The target was a bacterial oxidoreductase protein.

Target sequence: MADYADVNGARMWYDERGEGEPLVLLHGGFSDSRDFDGNLGALAGRFRLLLPERRGHGHTADVPGPITAEVMAQDTIAFLDKVVDGPVRLAGYSAGAIVALRVAVRRPDLVDRLVLISGAFDARGMIIRPSAEGPLPPPLVAAYAEVSPDGAGHLPVVVAKIVRAVAEERGLAPADLCAVTCPALVMTADDDIVTLEHTLELYRGLPDARLAVIPGASHLLLHEKPELCTGLVADFLTTGPTPTWMPVRRAGIGPSQG

Starting minibinder sequence: SEMEAFKKEVKELLKFNKKVYKLNKKQLEKMLAEAKSEKEKEKVRKQMEILDNMYNSIKKHLKTSKKGSKEFEIVLKLLFIFLMNVPNPDALN

Co-folded model of the target and the binder:
């Protein structure tokens, strides 16, 4: 069931599916909630699934001003405060993981479990970056035009804002990651555009993280191995924080991490 | 016919793939020529290898895909990534 929430001047569209504890899924860059079709969308069978679309994406119209990770994180915070009672399970894919991480850093009280899929805390962890130099891909134009209230002619404006934001916006420092108090799952592919070095730094910087590296997959892991990815995420989101039988990393961390 | 429309769509996507590849390749060749150290040259060569691999993978899957197939759905997402992004030299190794 689709609805709207007014957040920070944006009329944010979101889809809502299933019943139970809230789980919020944040889509990738230049995309929309359809990213989760055929993969994490199946979690509506176990959770009250909420799929907001960020400003300038999908069914959510653009608004004046920049489209930065911080702005999108503040929109997501306002969405959570308005639509959900209490803390949520929060998962993000790609650019959505960048946004999800900022939400958890800014408002750890709103996030009970965090899942970061092919995410980064700093742009230097990604081997590619967005560009507006070429013609817009026909599949992107078609997908945007199908659902956007702004129409296809506005897409170049959104692209330019995001390209500028990624080029200019400062990432999080490693020290900022300490603010995330909830259990986290850091997931990436072994052939992803996020470097394994950066993924390891993210995993180690979060106080209470688990790591999944999906073998034989790329940045398209949710489409290449949807059952494996969904299964690992579902397991993490439904089990309590379970200590390992022989704790090495967790045993040496201070009380706030345990 | 629907088969003829699909073949035309694939042909247009192959044209876009090749156009973006040529532009990015020219840019990387210029960066390689202007690189001041062997470390910088190695970063650019790695990016050229990544560009070649992505281009060839997209080309292969577009040519082998059937209308409505899972392969076609995935290669459109890969083409999306390829066309919307450029290599980030600051991130490599």
């Amino acid at each position: 069931m689709a609805d709207y929430a007014d957040v920070n001047g944006a009329r944010m569209w979101y889809d809502e599916r299933g019943e139970g504890e809230p789980l919020v899924l944040l889509h990738g860059g230049f995309s929309d909630s359809r990213d989760f079709d055929g993969n994490l969308g199946a979690l509506a069978g176990r959770f009250r699934l909420l799929l907001p679309e960020r400003r300038g994406h999908g069914h959510t119209a653009d608004v004046p001003g920049p489209i930065t990770a911080e702005v999108m994180a503040q929109d997501t915070i306002a969405f959570l405060d308005k639509v959900v009672d209490g803390p949520v399970r929060l998962a993000g894919y790609s650019a959505g993981a960048i946004v999800a991480l900022r939400v958890a850093v800014r408002r750890p009280d709103l996030v009970d479990r965090l899942v970061l899929i092919s995410g980064a805390f700093d742009a230097r962890g990604m081997i590619i970056r967005p560009s507006a130099e070429g013609p817009l891909p026909p599949p992107l134009v078609a997908a945007y035009a199908e659902v956007s209230p702004d129409g296809a002619g506005h897409l170049p404006v959104v692209v330019a804002k995001i390209v500028r934001a990624v080029a200019e916006e400062r990432g999080l420092a490693p020290a900022d990651l300490c603010a995330v108090t909830c259990p986290a799952l850091v997931m990436t592919a072994d052939d992803d555009i996020v470097t394994l070095e950066h993924t390891l730094e993210l995993y180690r910087g979060l106080p209470d993280a688990r790591l999944a590296v999906i073998p034989g997959a790329s940045h398209l892991l949710l489409h290449e191995k949807p059952e494996l990815c969904t299964g690992l995420v579902a397991d993490f989101l439904t089990t309590g924080p379970t200590p390992t039988w022989m704790p090495v990393r967790r045993a040496g961390i201070g009380p706030s991490q345990g | 016919s629907e088969m003829e429309a699909f073949k035309k769509e694939v042909k247009e996507l192959l044209k876009f793939n090749k156009k973006v590849y040529k532009l990015n390749k020219k840019q990387l060749e210029k960066m390689l020529a202007e690189a001041k150290s062997e470390k910088e040259k190695e970063k650019v060569r790695k990016q050229m290898e990544i560009l070649d691999n992505m281009y060839n993978s997209i080309k292969k899957h577009l040519k082998t895909s059937k209308k409505g197939s899972k392969e076609f759905e995935i290669v459109l997402k890969l083409l999306f990534i390829f066309l919307m992004n450029v290599p980030n030299p600051d991130a490599l190794n």

All structures and changes in binding described here were predicted by computation, and none was measured.

## Candidate 1

Phe16Tyr + Lys77Met + Ala91Leu gave weaker predicted binding than the starting design, which remained the parent. In the binder's first helix, Tyr16 hydrogen-bonded to the backbone of target Pro135, while Met77 in the third helix kept the lysine's contacts with target Leu220 and His223. In the binder's terminal loop, Ala91 had rested against target Met126 and Ile127, but leucine only grazed Ile127. A poor fit there may have outweighed the new bond, although no mutation was tested separately.

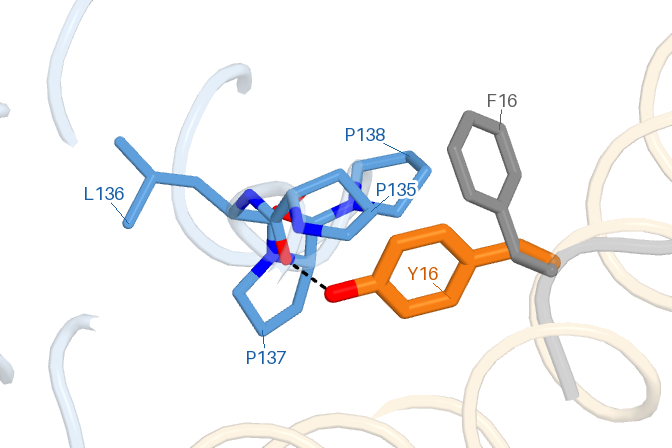
Phe16Tyr beside target Pro135 to Pro138, with the old side chain gray, the new one orange and target residues blue. Each close-up shows one of several predicted models, with close polar atoms joined by dashes; the description keeps to bonds found in a majority of the models.

## Candidate 2

Gln47Lys + Leu76Val + Met84Ile was inferior to the parent by the score. At the end of the binder's third helix, Met84 had reached a hydrophobic cluster of target Phe30, Leu136, Pro137, Leu140 and Val159. The shorter, branched isoleucine kept only the backbone hydrogen bond with target Ser131. This loss probably mattered more than Lys47 leaving target Ile127 or Val76 settling against target Pro139.

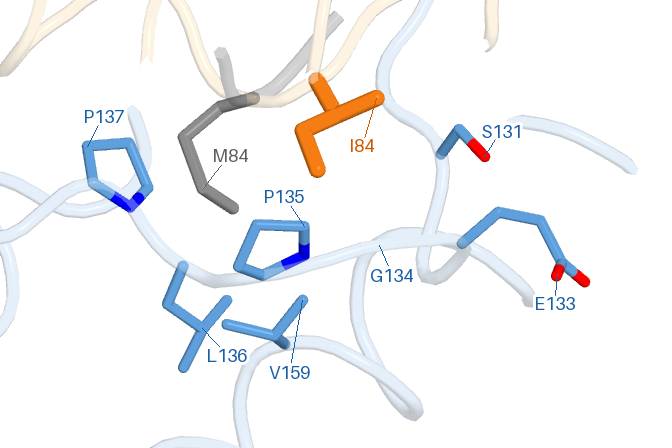
Met84Ile with target Ser131, Leu136, Pro137 and Val159.

## Candidate 3

Val86Glu strengthened predicted binding and was carried forward. In the binder's short strand, valine had paired through its backbone with target Arg129 and touched Ser131. Glutamate preserved these contacts, adding a salt bridge to Arg129 and a hydrogen bond to Ser131. A carboxylate apparently suited these charged and polar neighbours better than a hydrocarbon.

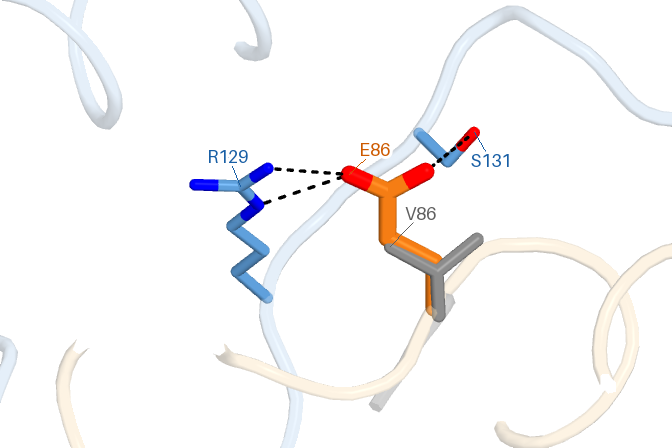
Val86Glu with target Arg129 and Ser131.

## Candidate 4

With Met84Leu, predicted binding was weaker than for the new parent. Leucine still met target Phe30, Pro137 and Leu140 but no longer reached Leu136 or Val159. Hydrophobicity alone seemed insufficient in this parent, where methionine's longer, flexible chain covered more of the cluster.

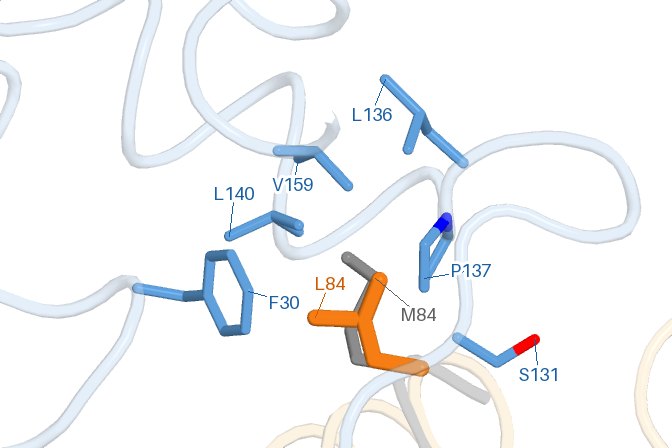
Met84Leu among target Phe30, Leu136, Pro137, Leu140 and Val159.

## Candidate 5

Asn24Arg left predicted binding about the same and was not retained. The asparagine, in the binder's first helix, had made no lasting contact with the target, and arginine merely brushed target Ser131 and Glu133. Despite the opposite charges, no salt bridge appeared.

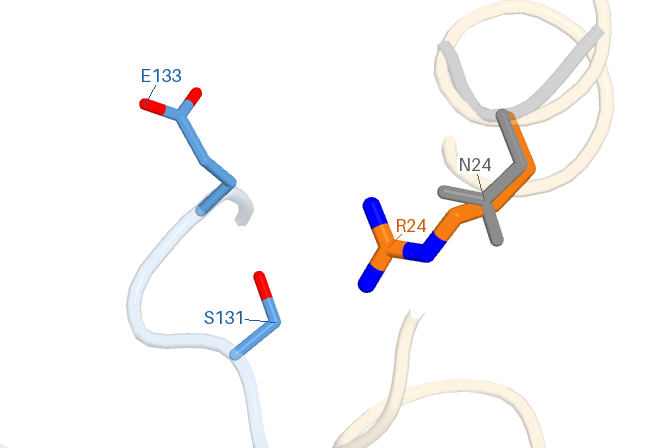
Asn24Arg near target Ser131 and Glu133.

## Candidate 6

Glu86Pro made predicted binding far weaker. A backbone hydrogen bond with target Arg129 survived, but the salt bridge and the hydrogen bond to target Ser131 disappeared. Binder Ile50, Met84 and Asn88 also lost contacts with target Ile127, Leu136 and Met126, respectively. Proline restricts the backbone and lacks an amide hydrogen, so it may have disturbed the strand as well as removing the charge.

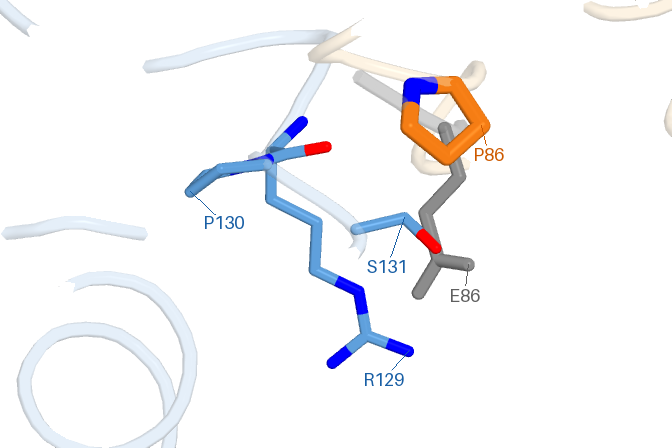
Glu86Pro with target Arg129, Pro130 and Ser131.

## Candidate 7

By the score, Glu86Tyr was inferior to the parent. Tyrosine lay against target Ile128 and gave up all of glutamate's interactions with target Arg129 and Ser131, including the backbone pairing. New packing here and elsewhere apparently could not replace that polar network.

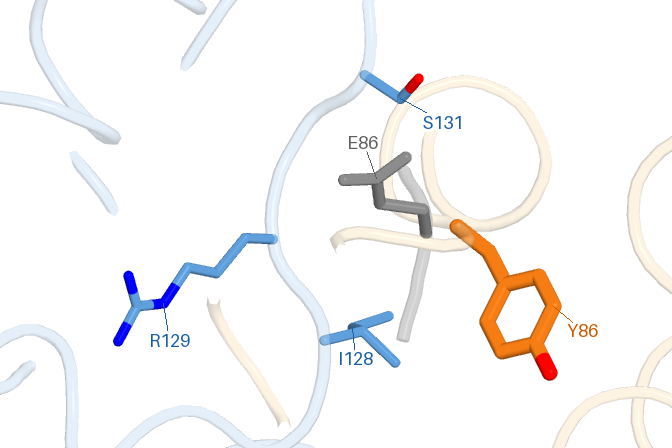
Glu86Tyr with target Ile128, Arg129 and Ser131.

## Candidate 8

Leu13Arg + Phe16Leu + Leu76Tyr produced much weaker predicted binding. Binder Leu13 had covered target Pro139, and binder Phe16 had covered target Pro135 and Pro138, but their replacements scarcely reached these rings. Tyr76 made closer contact with Pro139 than leucine had. Proline rings offer nonpolar faces to aromatic and aliphatic side chains, so lost packing by the first helix was a plausible cause, though the individual effects were unresolved.

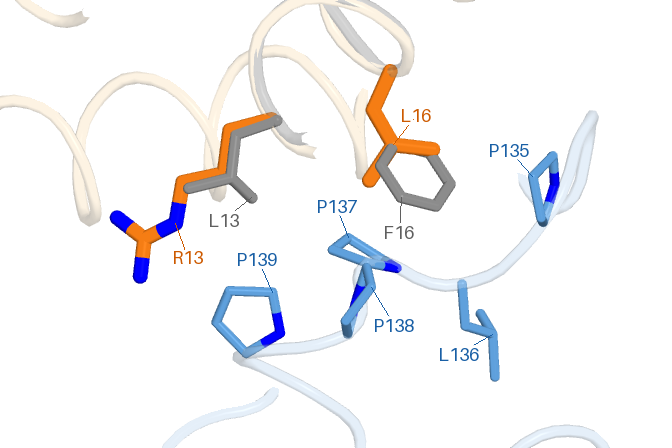
Phe16Leu and Leu13Arg along target Pro135 to Pro139.

## Candidate 9

Asn88Tyr was level with the parent by the score, and asparagine stayed. In the binder's terminal loop, its side chain had hydrogen-bonded to the backbone of target Ala123 and Met126. Tyrosine exchanged these bonds for contact with target Arg124 while keeping the backbone pairing with target Ile127. Elsewhere, binder Lys70 gained a hydrogen bond to the backbone of target His223, and binder Glu86 lost its bond to target Ser131. The gains and losses may have cancelled.

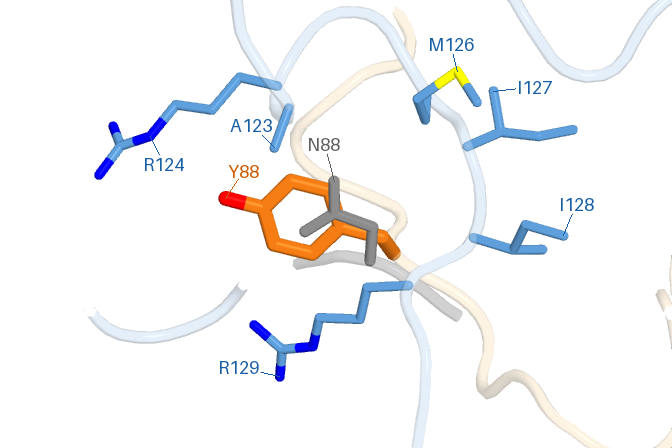
Asn88Tyr with target Ala123, Arg124 and Met126 to Arg129.

## Candidate 10

Predicted binding was essentially unchanged by Lys77Arg, which was not kept. Whereas lysine had lain against target Leu220 and His223, arginine contacted target Pro139 and Ala143 and hydrogen-bonded to Ser31. Its approach to the like charge of target Arg34, together with packing lost by binder Phe80, Ile81 and Leu83, perhaps offset that bond.

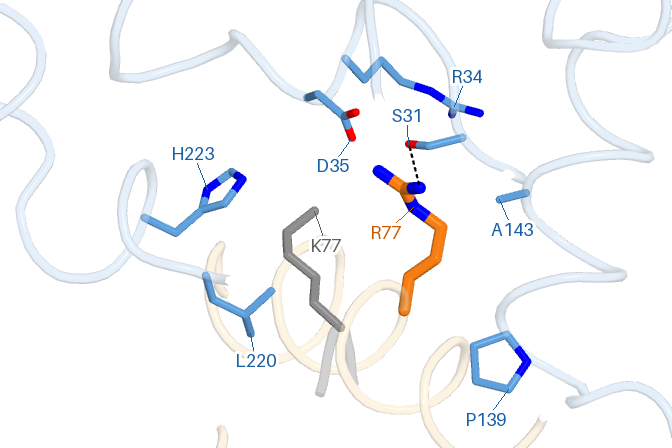
Lys77Arg with target Ser31, Arg34, Pro139, Ala143, Leu220 and His223.

## Candidate 11

Leu83Ala was superior by the score, and this candidate became the parent. At this position in the binder's third helix, both leucine and alanine touched target Pro137. A methyl group was enough to maintain the contact, but the contacts did not explain the improvement.

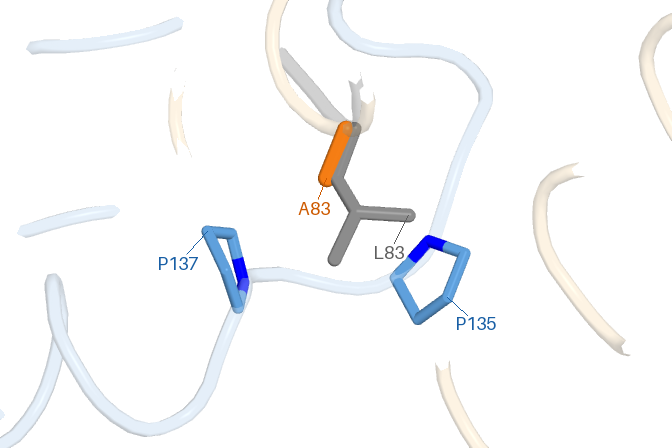
Leu83Ala beside target Pro135 and Pro137.

## Candidate 12

Asn24Arg + Gln47Met + Phe80Ile yielded stronger predicted binding, and all three mutations were carried forward. Arg24 now hydrogen-bonded to the backbone of target Glu133. In the binder's second helix, Met47 replaced glutamine's hydrogen bond to the backbone of target Ile127 with nonpolar packing on that residue. Ile80 gave up phenylalanine's contact with target Phe30, kept Leu140 and added Pro137 and Pro139, while binder Leu13 lost touch with target Pro139. Asn24Arg alone had been neutral in an earlier parent, but it had lacked this hydrogen bond, so the gain could be assigned only to the combination.

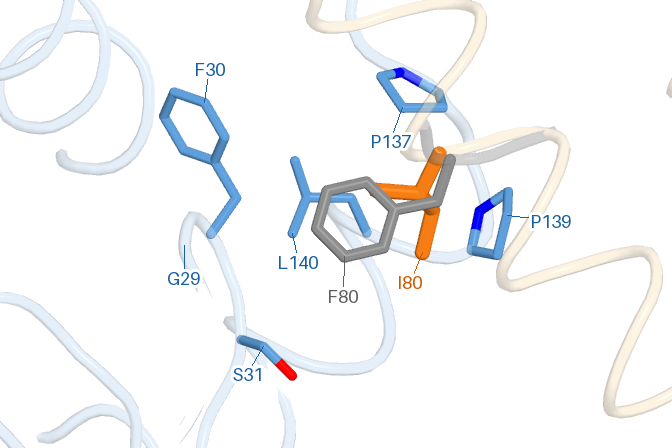
Phe80Ile with target Phe30, Pro137, Pro139 and Leu140.

## Candidate 13

Lys77Val made no appreciable difference to predicted binding, and the parent stood. Valine touched target His223 as lysine had, although binder Ile81 lost contact with target Leu220. A positive charge therefore seemed dispensable at binder position 77.

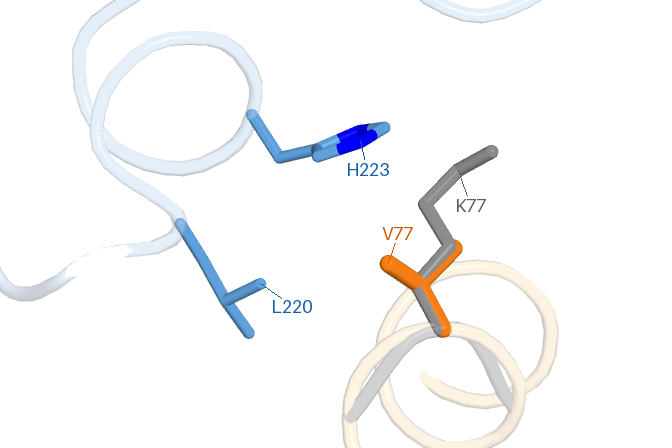
Lys77Val with target Leu220 and His223.

## Candidate 14

Glu2Asp scored about the same as the parent and was not adopted. Neither acidic residue, near the start of the binder's first helix, engaged the target consistently, which probably explained why shortening the side chain mattered so little.

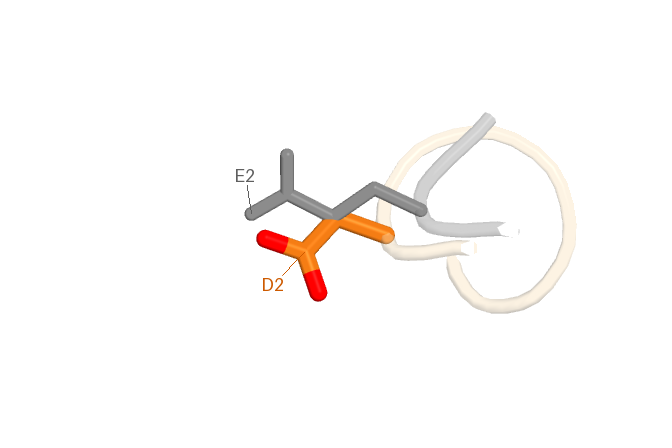
Glu2Asp, with no target residue near enough to be drawn.

## Candidate 15

Met84Leu, applied to the current parent, left predicted binding about the same, and methionine was retained. As in candidate 4, leucine kept target Phe30, Pro137 and Leu140 and lost Leu136 and Val159, yet this time there was no clear penalty. The intervening mutations, including those at nearby binder positions 80 and 83, may have reduced the need for methionine's reach, but the contacts at position 84 did not account for the difference.

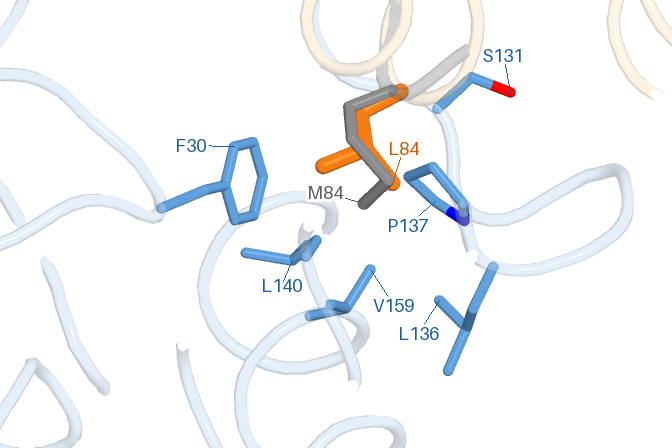
Met84Leu with target Phe30, Ser131, Leu136, Pro137, Leu140 and Val159.

## The resulting design and the target's preferences

Candidate 12 was the best design overall. It carried Asn24Arg + Gln47Met + Phe80Ile + Leu83Ala + Val86Glu, its interface was modelled with confidence, and its predicted binding was far stronger than that of the starting design.

Final sequence: SEMEAFKKEVKELLKFNKKVYKLRKKQLEKMLAEAKSEKEKEKVRKMMEILDNMYNSIKKHLKTSKKGSKEFEIVLKLLIIFAMNEPNPDALN

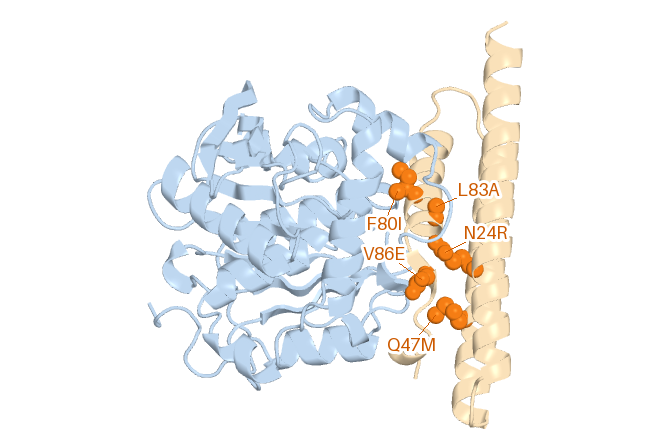
The whole final complex, with the target pale blue, the binder pale orange and side chains that differ from the start as orange spheres.

The predictions favored a binder that paired its backbone with target Ile127, Arg129 and Ser131 through positions 88, 86 and 84. Within this segment, the clearest preference was for glutamate at 86, which complemented Arg129 and Ser131 and outscored valine, tyrosine and especially proline. Methionine at binder position 84 filled the adjacent hydrophobic cluster most completely, and leucine matched it by the score in only one of two parents.

Along the target's proline-rich stretch from Pro135 to Leu140, the predictions favored nonpolar cover, with alanine preferred to leucine at binder position 83. Support for binder Leu13, Phe16 and Ile80 came only from combined mutations, as did that for Met47 and a small Ala91 against target Ile127, and for Arg24 beside target Glu133. Binder positions 2, 77 and 88 tolerated the single substitutions tried. The changes to avoid, on these predictions, were removing the carboxylate at 86, placing proline there, shortening the side chain at 84 and stripping the first helix of its packing against the target's prolines.